The target is a bacterial toxin of the RelE/ParE family, from a type II toxin-antitoxin system. The binding site lies toward its amino terminus, where helices, a strand and the tip of the chain present a largely hydrophobic surface with basic residues alongside.

Target sequence: MKPLRFVGSSLDDLRSMPATVRHALGIELMTVQYGGEPRDFKPMKAVGADAYEIRYRDIHGAFRVIYVARLADAVYVLHAFQKKTQKTPKSDIDLAARRYKSIGE

The binder is a nanobody that starts as: QVQLVESGGGLVQAGDSLRLACAASGITDPNLSYGWFRQAPGKEREYIARIDDFFDVEYYADSVKGRYTISRDNAKNTAYLQMNSLKPEDTANYYCAASNSVPFDPPRVKFDYWGQGTQVTVSS

Every structure and every effect on binding here is a model's prediction, plausible but never measured. Residues are numbered sequentially along each chain, without an antibody numbering scheme.

At the start, the binder's CDR2 loop meets the helices through Phe54, Phe55, Asp56 and Val57, while CDR3 reaches the strand and chain tip through Pro103 and Pro106. Each design makes its swaps in the current lead, initially this starting nanobody, and is compared with it.

What happens when proline 106 is changed to aspartate? The swap is predicted to be tolerated, with no real gain, so the lead stays. Pro106 rests against the target's Met1, whereas aspartate only grazes it, and the binder's Phe104 gains contact with the target's Gln33. The proline contact may be minor, or its loss may be offset.

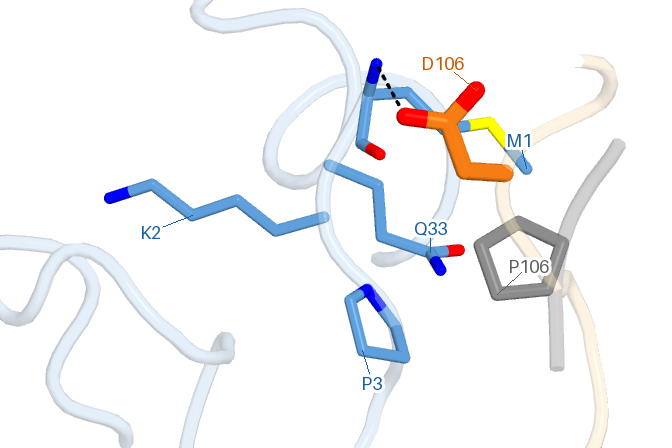
Proline 106 to aspartate near target Met1, Lys2, Pro3 and Gln33, with the old side chain gray, the new one orange and target residues blue. These views use one predicted model apiece and draw its polar contacts as dashes; only those that persist from model to model count as bonds in the text.

How does phenylalanine 55 to glutamine fare in CDR2? It is predicted to destabilize the complex. Phe55 nestles among the target's Phe6, Leu14, Arg22, Gly26 and Leu29, and forms a backbone hydrogen bond with its His23. The glutamine design cannot be placed reliably, so its contacts are unknown, but a polar amide probably suits this greasy pocket poorly.

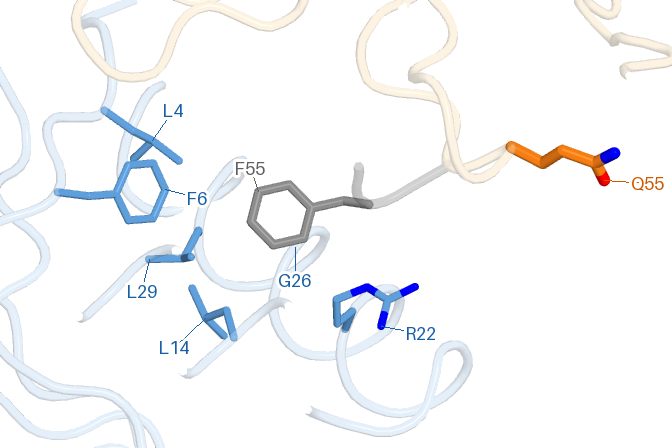
Phenylalanine 55 to glutamine, overlaid on the earlier pose, with target Phe6, Leu14, Arg22, Gly26 and Leu29.

What about phenylalanine 55 to serine together with proline 106 to valine? The pair is disfavored by the calculation, and its pose is uncertain. Serine is too small to fill the space Phe55 occupies, and valine replaces the ring beside the target's Met1. The earlier designs cast suspicion on position 55, though this one cannot separate the swaps.

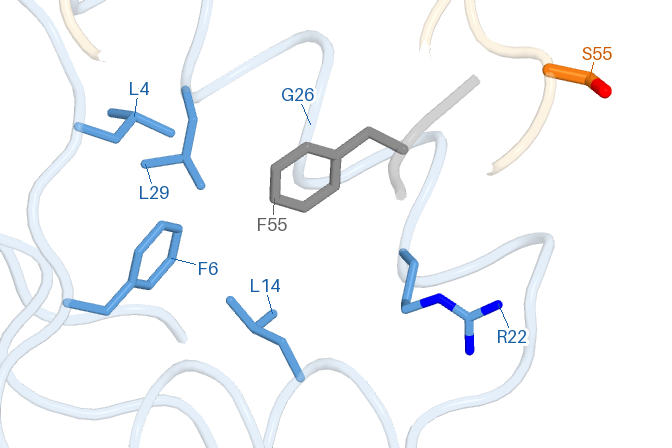
Phenylalanine 55 to serine, superimposed on the earlier pose, amid target Phe6, Leu14, Arg22 and Leu29.

What does tyrosine 59 to tryptophan do? This CDR2 swap is predicted to stabilize the complex and gives a new lead. Tyr59 only brushes the target's Tyr34, while tryptophan lies against it and makes a hydrogen bond. The larger indole, with its NH donor, plausibly bridges the gap better. In CDR3, Phe104 gains contact with the target's Gln33, and Pro103 leaves the target's Phe6.

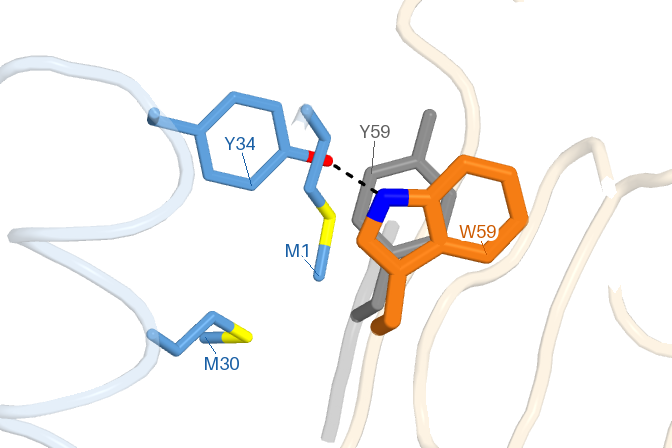
Tyrosine 59 to tryptophan beside target Met1, Met30 and Tyr34.

How does the complex respond to phenylalanine 54 to isoleucine? The swap is computed to be favorable and joins Trp59 in the lead. Phe54 covers the target's Leu11, Leu14, Arg15 and Arg22. Isoleucine keeps the packing with Leu11 and Arg15 and the backbone hydrogen bond to Arg22, while the binder's Asp53 gains a salt bridge with Arg15. The smaller side chain may leave room for that charge pair. The binder's Phe104 also shifts from the target's Met30 and Gln33 toward its Phe6.

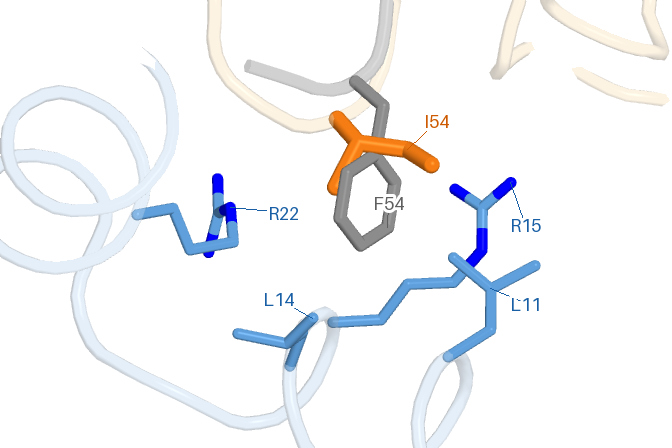
Phenylalanine 54 to isoleucine with target Leu11, Leu14, Arg15 and Arg22.

In this setting, what comes of tryptophan 59 to tyrosine? The calculation disfavors the reversal, and Trp59 stays. The hydrogen bond to the target's Tyr34 disappears, leaving only a glancing contact. Tryptophan is thus preferred with either residue tried at position 54.

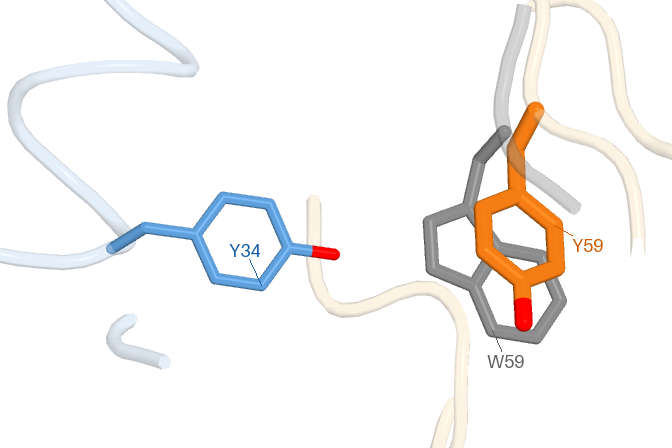
Tryptophan 59 to tyrosine next to target Tyr34.

What is the effect of phenylalanine 55 to tyrosine? It is predicted to be severely damaging, and no trustworthy pose emerges. Tyrosine adds only a hydroxyl to the ring that sits among the target's Phe6, Leu14 and Leu29. The pocket probably lacks either room for that group or a hydrogen-bonding partner.

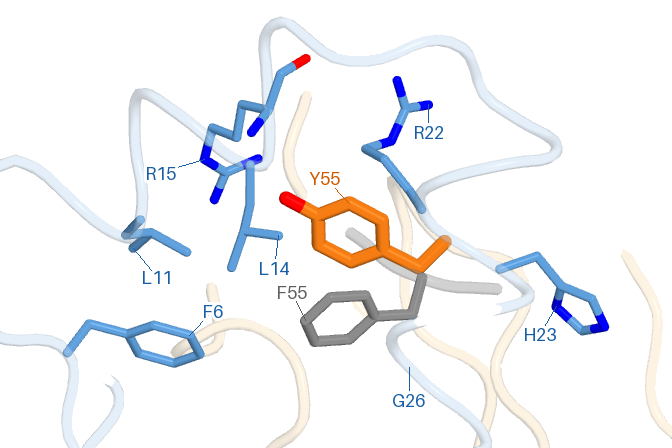
Phenylalanine 55 to tyrosine, laid over the earlier pose, with target Phe6, Leu14, Arg22, His23 and Gly26.

How do isoleucine 54 to phenylalanine and aspartate 56 to glutamate perform together? They are computed to be unfavorable. Phe54 regains packing with the target's Leu14 and Arg22, and Glu56 keeps the backbone hydrogen bond to its His23. The binder's Trp59 and Asp105 also gain contact with the target's Tyr34 and Met1, respectively.

However, the binder's Asp53 loses its salt bridge, and its Phe104 leaves the target's Leu4 and Phe6. This fits the earlier preference for isoleucine, though glutamate may share the blame.

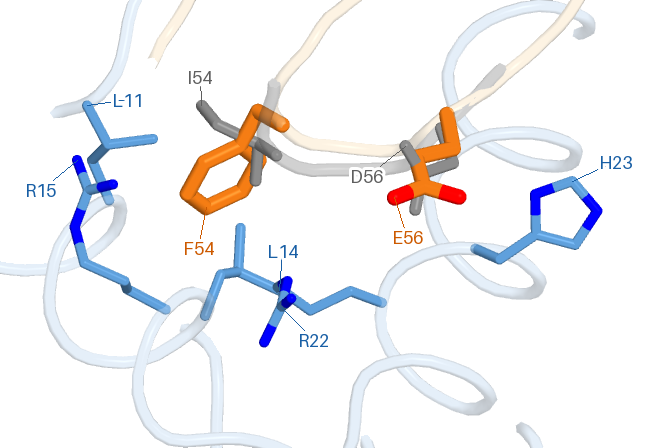
Isoleucine 54 to phenylalanine and aspartate 56 to glutamate, with target Leu11, Leu14, Arg15, Arg22 and His23.

Back in CDR3, what does phenylalanine 104 to tyrosine bring? It is predicted to be neutral, and the lead keeps Phe104. Both rings lie against the target's Leu4 and Phe6, and both residues form a backbone hydrogen bond with its Gln33. Unlike position 55, this spot seems to accommodate a hydroxyl.

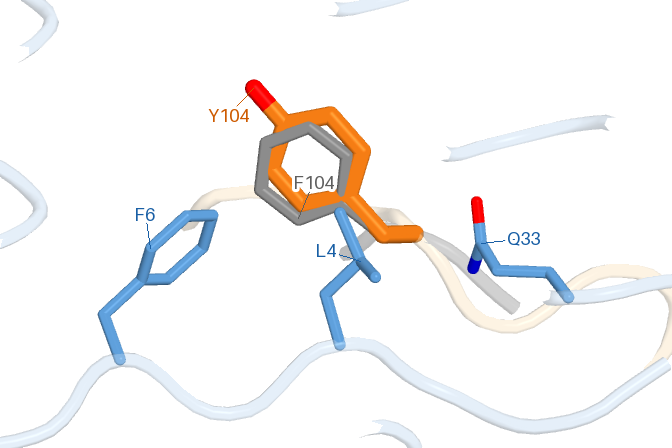
Phenylalanine 104 to tyrosine with target Leu4, Phe6 and Gln33.

And proline 106 to serine? The calculation finds it tolerated, with too little difference to replace the lead. Like aspartate, serine largely gives up the contact with the target's Met1, which suggests that this bit of packing contributes little.

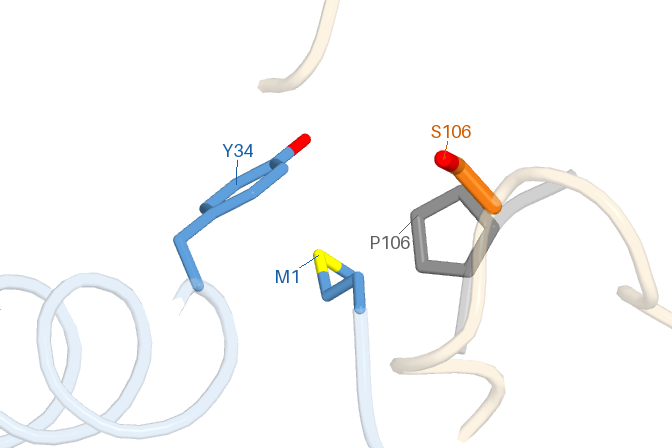
Proline 106 to serine near target Met1 and Tyr34.

What follows from phenylalanine 55 to arginine? The swap is predicted to destabilize the complex greatly, leaving the binder's placement in doubt. In the lead's pose, it would trade the ring's hydrophobic contacts for a positive charge near the target's leucines and Arg22, a likely mismatch with both.

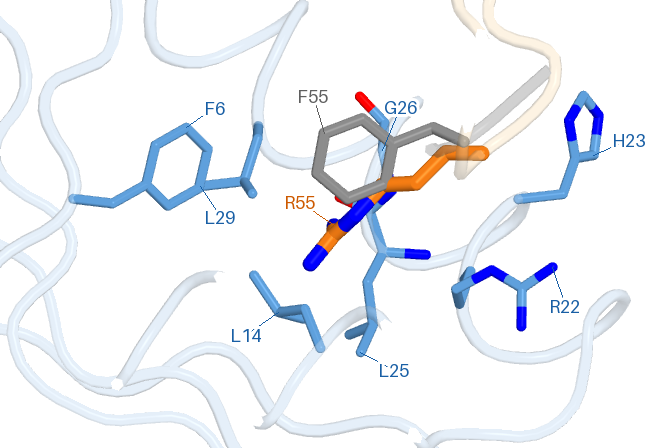
Phenylalanine 55 to arginine, overlaid on the earlier pose, among target Phe6, Leu14, Arg22, Leu25 and Leu29.

How does phenylalanine 104 to aspartate turn out? It is predicted to be damaging. The ring's packing with the target's Leu4 and Phe6 and the backbone bond to its Gln33 give way to faint contact with its Phe6 and Gly8. The binder's Phe55 picks up the target's Leu4, apparently without compensating. A short, charged side chain presumably cannot cover this hydrophobic strand as either aromatic ring does.

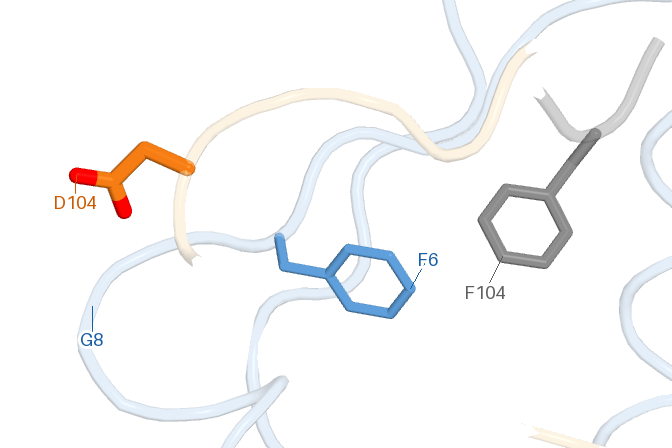
Phenylalanine 104 to aspartate, with the old binder laid onto the new pose, near target Phe6 and Gly8.

What if phenylalanine 55 to isoleucine is combined with aspartate 105 to leucine? The pair is strongly disfavored by the calculation and yields no dependable pose. Isoleucine is hydrophobic, but its branched shape may not fill the pocket as a flat ring does. Leucine replaces a charged residue that leans on the target's Pro3. Neither swap is tested alone, so the cause remains open.

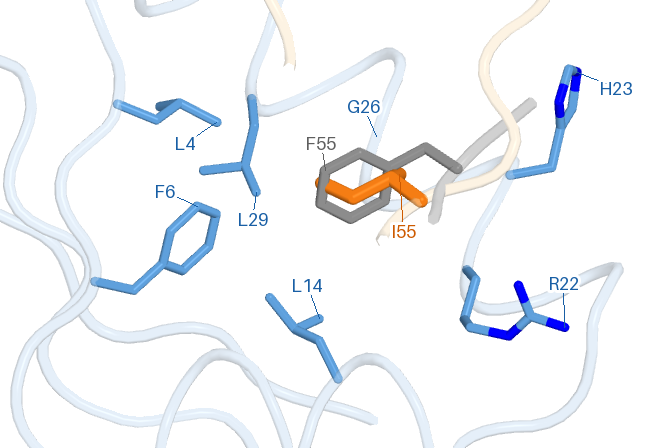
Phenylalanine 55 to isoleucine with target Phe6, Leu14, Arg22, Gly26 and Leu29.

What happens with glutamate 58 to proline in CDR2? The swap is predicted to be advantageous and is carried forward with Ile54 and Trp59. Both residues merely skim the target's Met30, so local contacts do not explain the result. Proline may stiffen the loop in a useful shape. Elsewhere, the binder's Trp59 reaches the target's Met1, and its Asp105 forms a salt bridge with the target's Arg5.

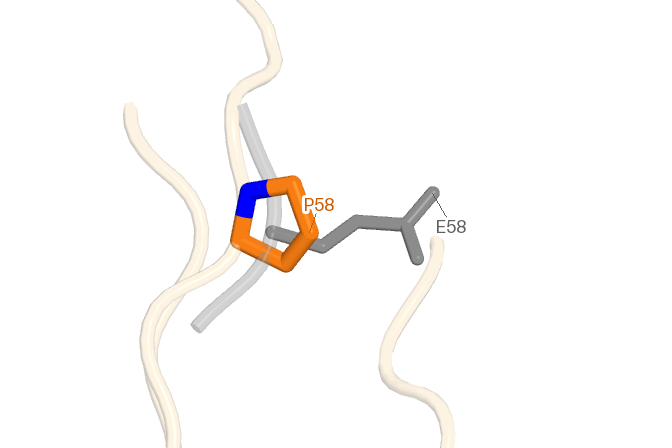
Glutamate 58 to proline, with no target residue near enough to be drawn.

What about phenylalanine 55 to threonine? It is computed to be highly unfavorable, again without a reliable pose. Small and polar, threonine would probably leave the space between the target's Phe6, Leu14 and Leu29 underfilled.

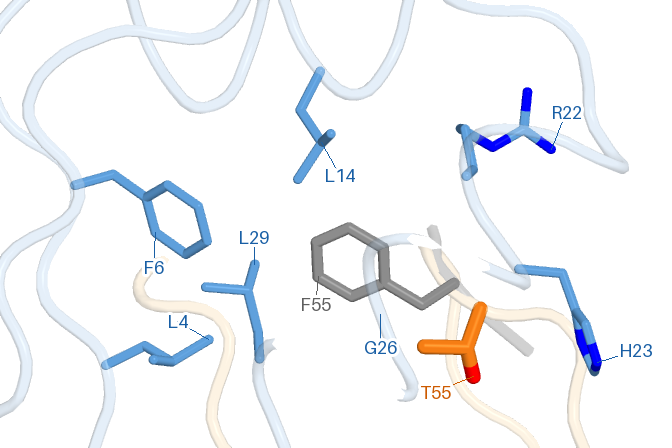
Phenylalanine 55 to threonine amid target Phe6, Leu14, Arg22, Gly26 and Leu29.

How do valine 102 to aspartate and proline 103 to histidine act together in CDR3? The calculation favors the pair, and both enter the lead. Val102 grazes the target's Leu11, while Asp102 has no lasting contact. Pro103 has none by now either, and His103 only brushes the target's Pro3 and Leu4.

The larger changes lie elsewhere. The binder's Asn31, in CDR1, gains a hydrogen bond to the target's Arg15. Its Pro107 settles against the target's Met1, and its Arg108 hydrogen-bonds to the Met1 backbone. The Trp59 contact with Met1 and the Asp105 salt bridge are lost. A reshaped CDR3 may account for the gain, but neither swap can be credited alone.

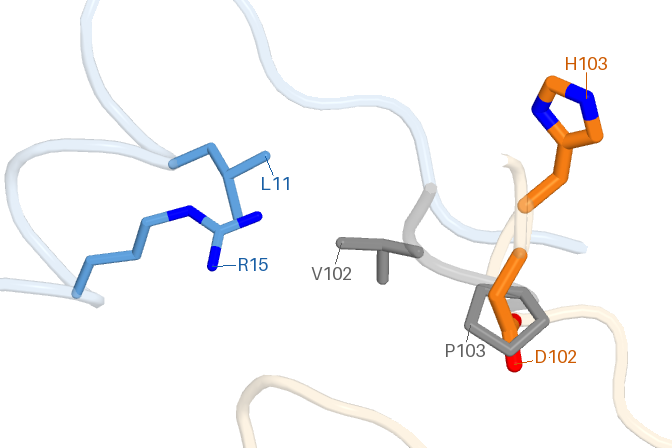
Valine 102 to aspartate and proline 103 to histidine, with target Leu11 and Arg15.

What does arginine 108 to isoleucine do? It is predicted to destabilize the complex sharply, so Arg108 stays. Isoleucine makes no persistent contact, the hydrogen bond to the backbone of the target's Met1 vanishes, and the binder's Asn31 loses its bond to the target's Arg15. Arginine's long, polar side chain may help seat the whole binder.

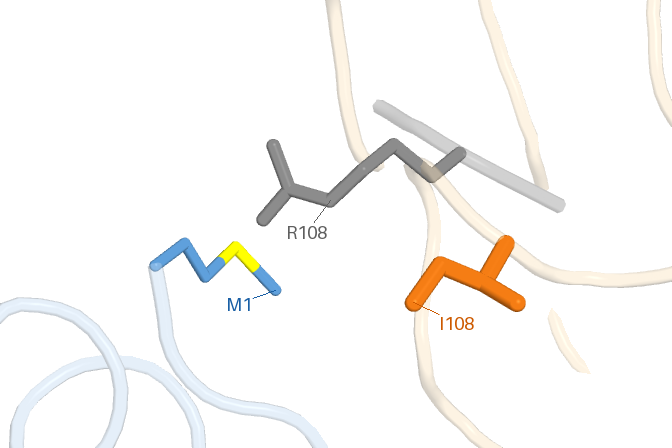
Arginine 108 to isoleucine near target Met1.

The best design overall carries phenylalanine 54 to isoleucine, glutamate 58 to proline, tyrosine 59 to tryptophan, valine 102 to aspartate and proline 103 to histidine. It is predicted to be far more favorable than the start, with a confidently modelled interface.

Final sequence: QVQLVESGGGLVQAGDSLRLACAASGITDPNLSYGWFRQAPGKEREYIARIDDIFDVPWYADSVKGRYTISRDNAKNTAYLQMNSLKPEDTANYYCAASNSDHFDPPRVKFDYWGQGTQVTVSS

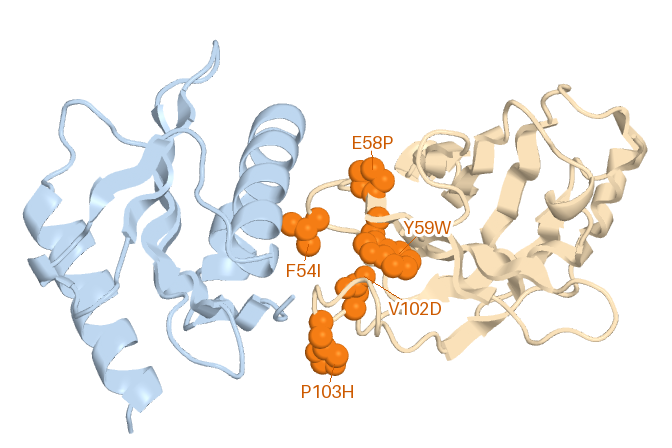
The final complex, with the target pale blue, the binder pale orange and side chains that differ from the start as orange spheres.

Against this target, the predictions favor a hydrophobic center framed by polar contacts. They most consistently favor phenylalanine at binder position 55, in the pocket lined by the target's Phe6, Leu14, Arg22, Gly26 and Leu29. Nearby, they prefer isoleucine at 54, leaving the binder's Asp53 paired with the target's Arg15, along with proline at 58 and tryptophan at 59 facing the target's Tyr34. The binder's Val57 covers the target's Gly26, Ile27 and Met30, though no swap tests it.

In CDR3, the predictions favor an aromatic ring at 104 over the target's Leu4 and Phe6, arginine at 108 reaching its Met1 backbone, and Asp102 with His103 as a pair. Position 106 tolerates small polar residues. They argue against replacing Phe55, even with tyrosine, putting aspartate at 104, or trading Arg108 for a hydrophobic residue such as isoleucine.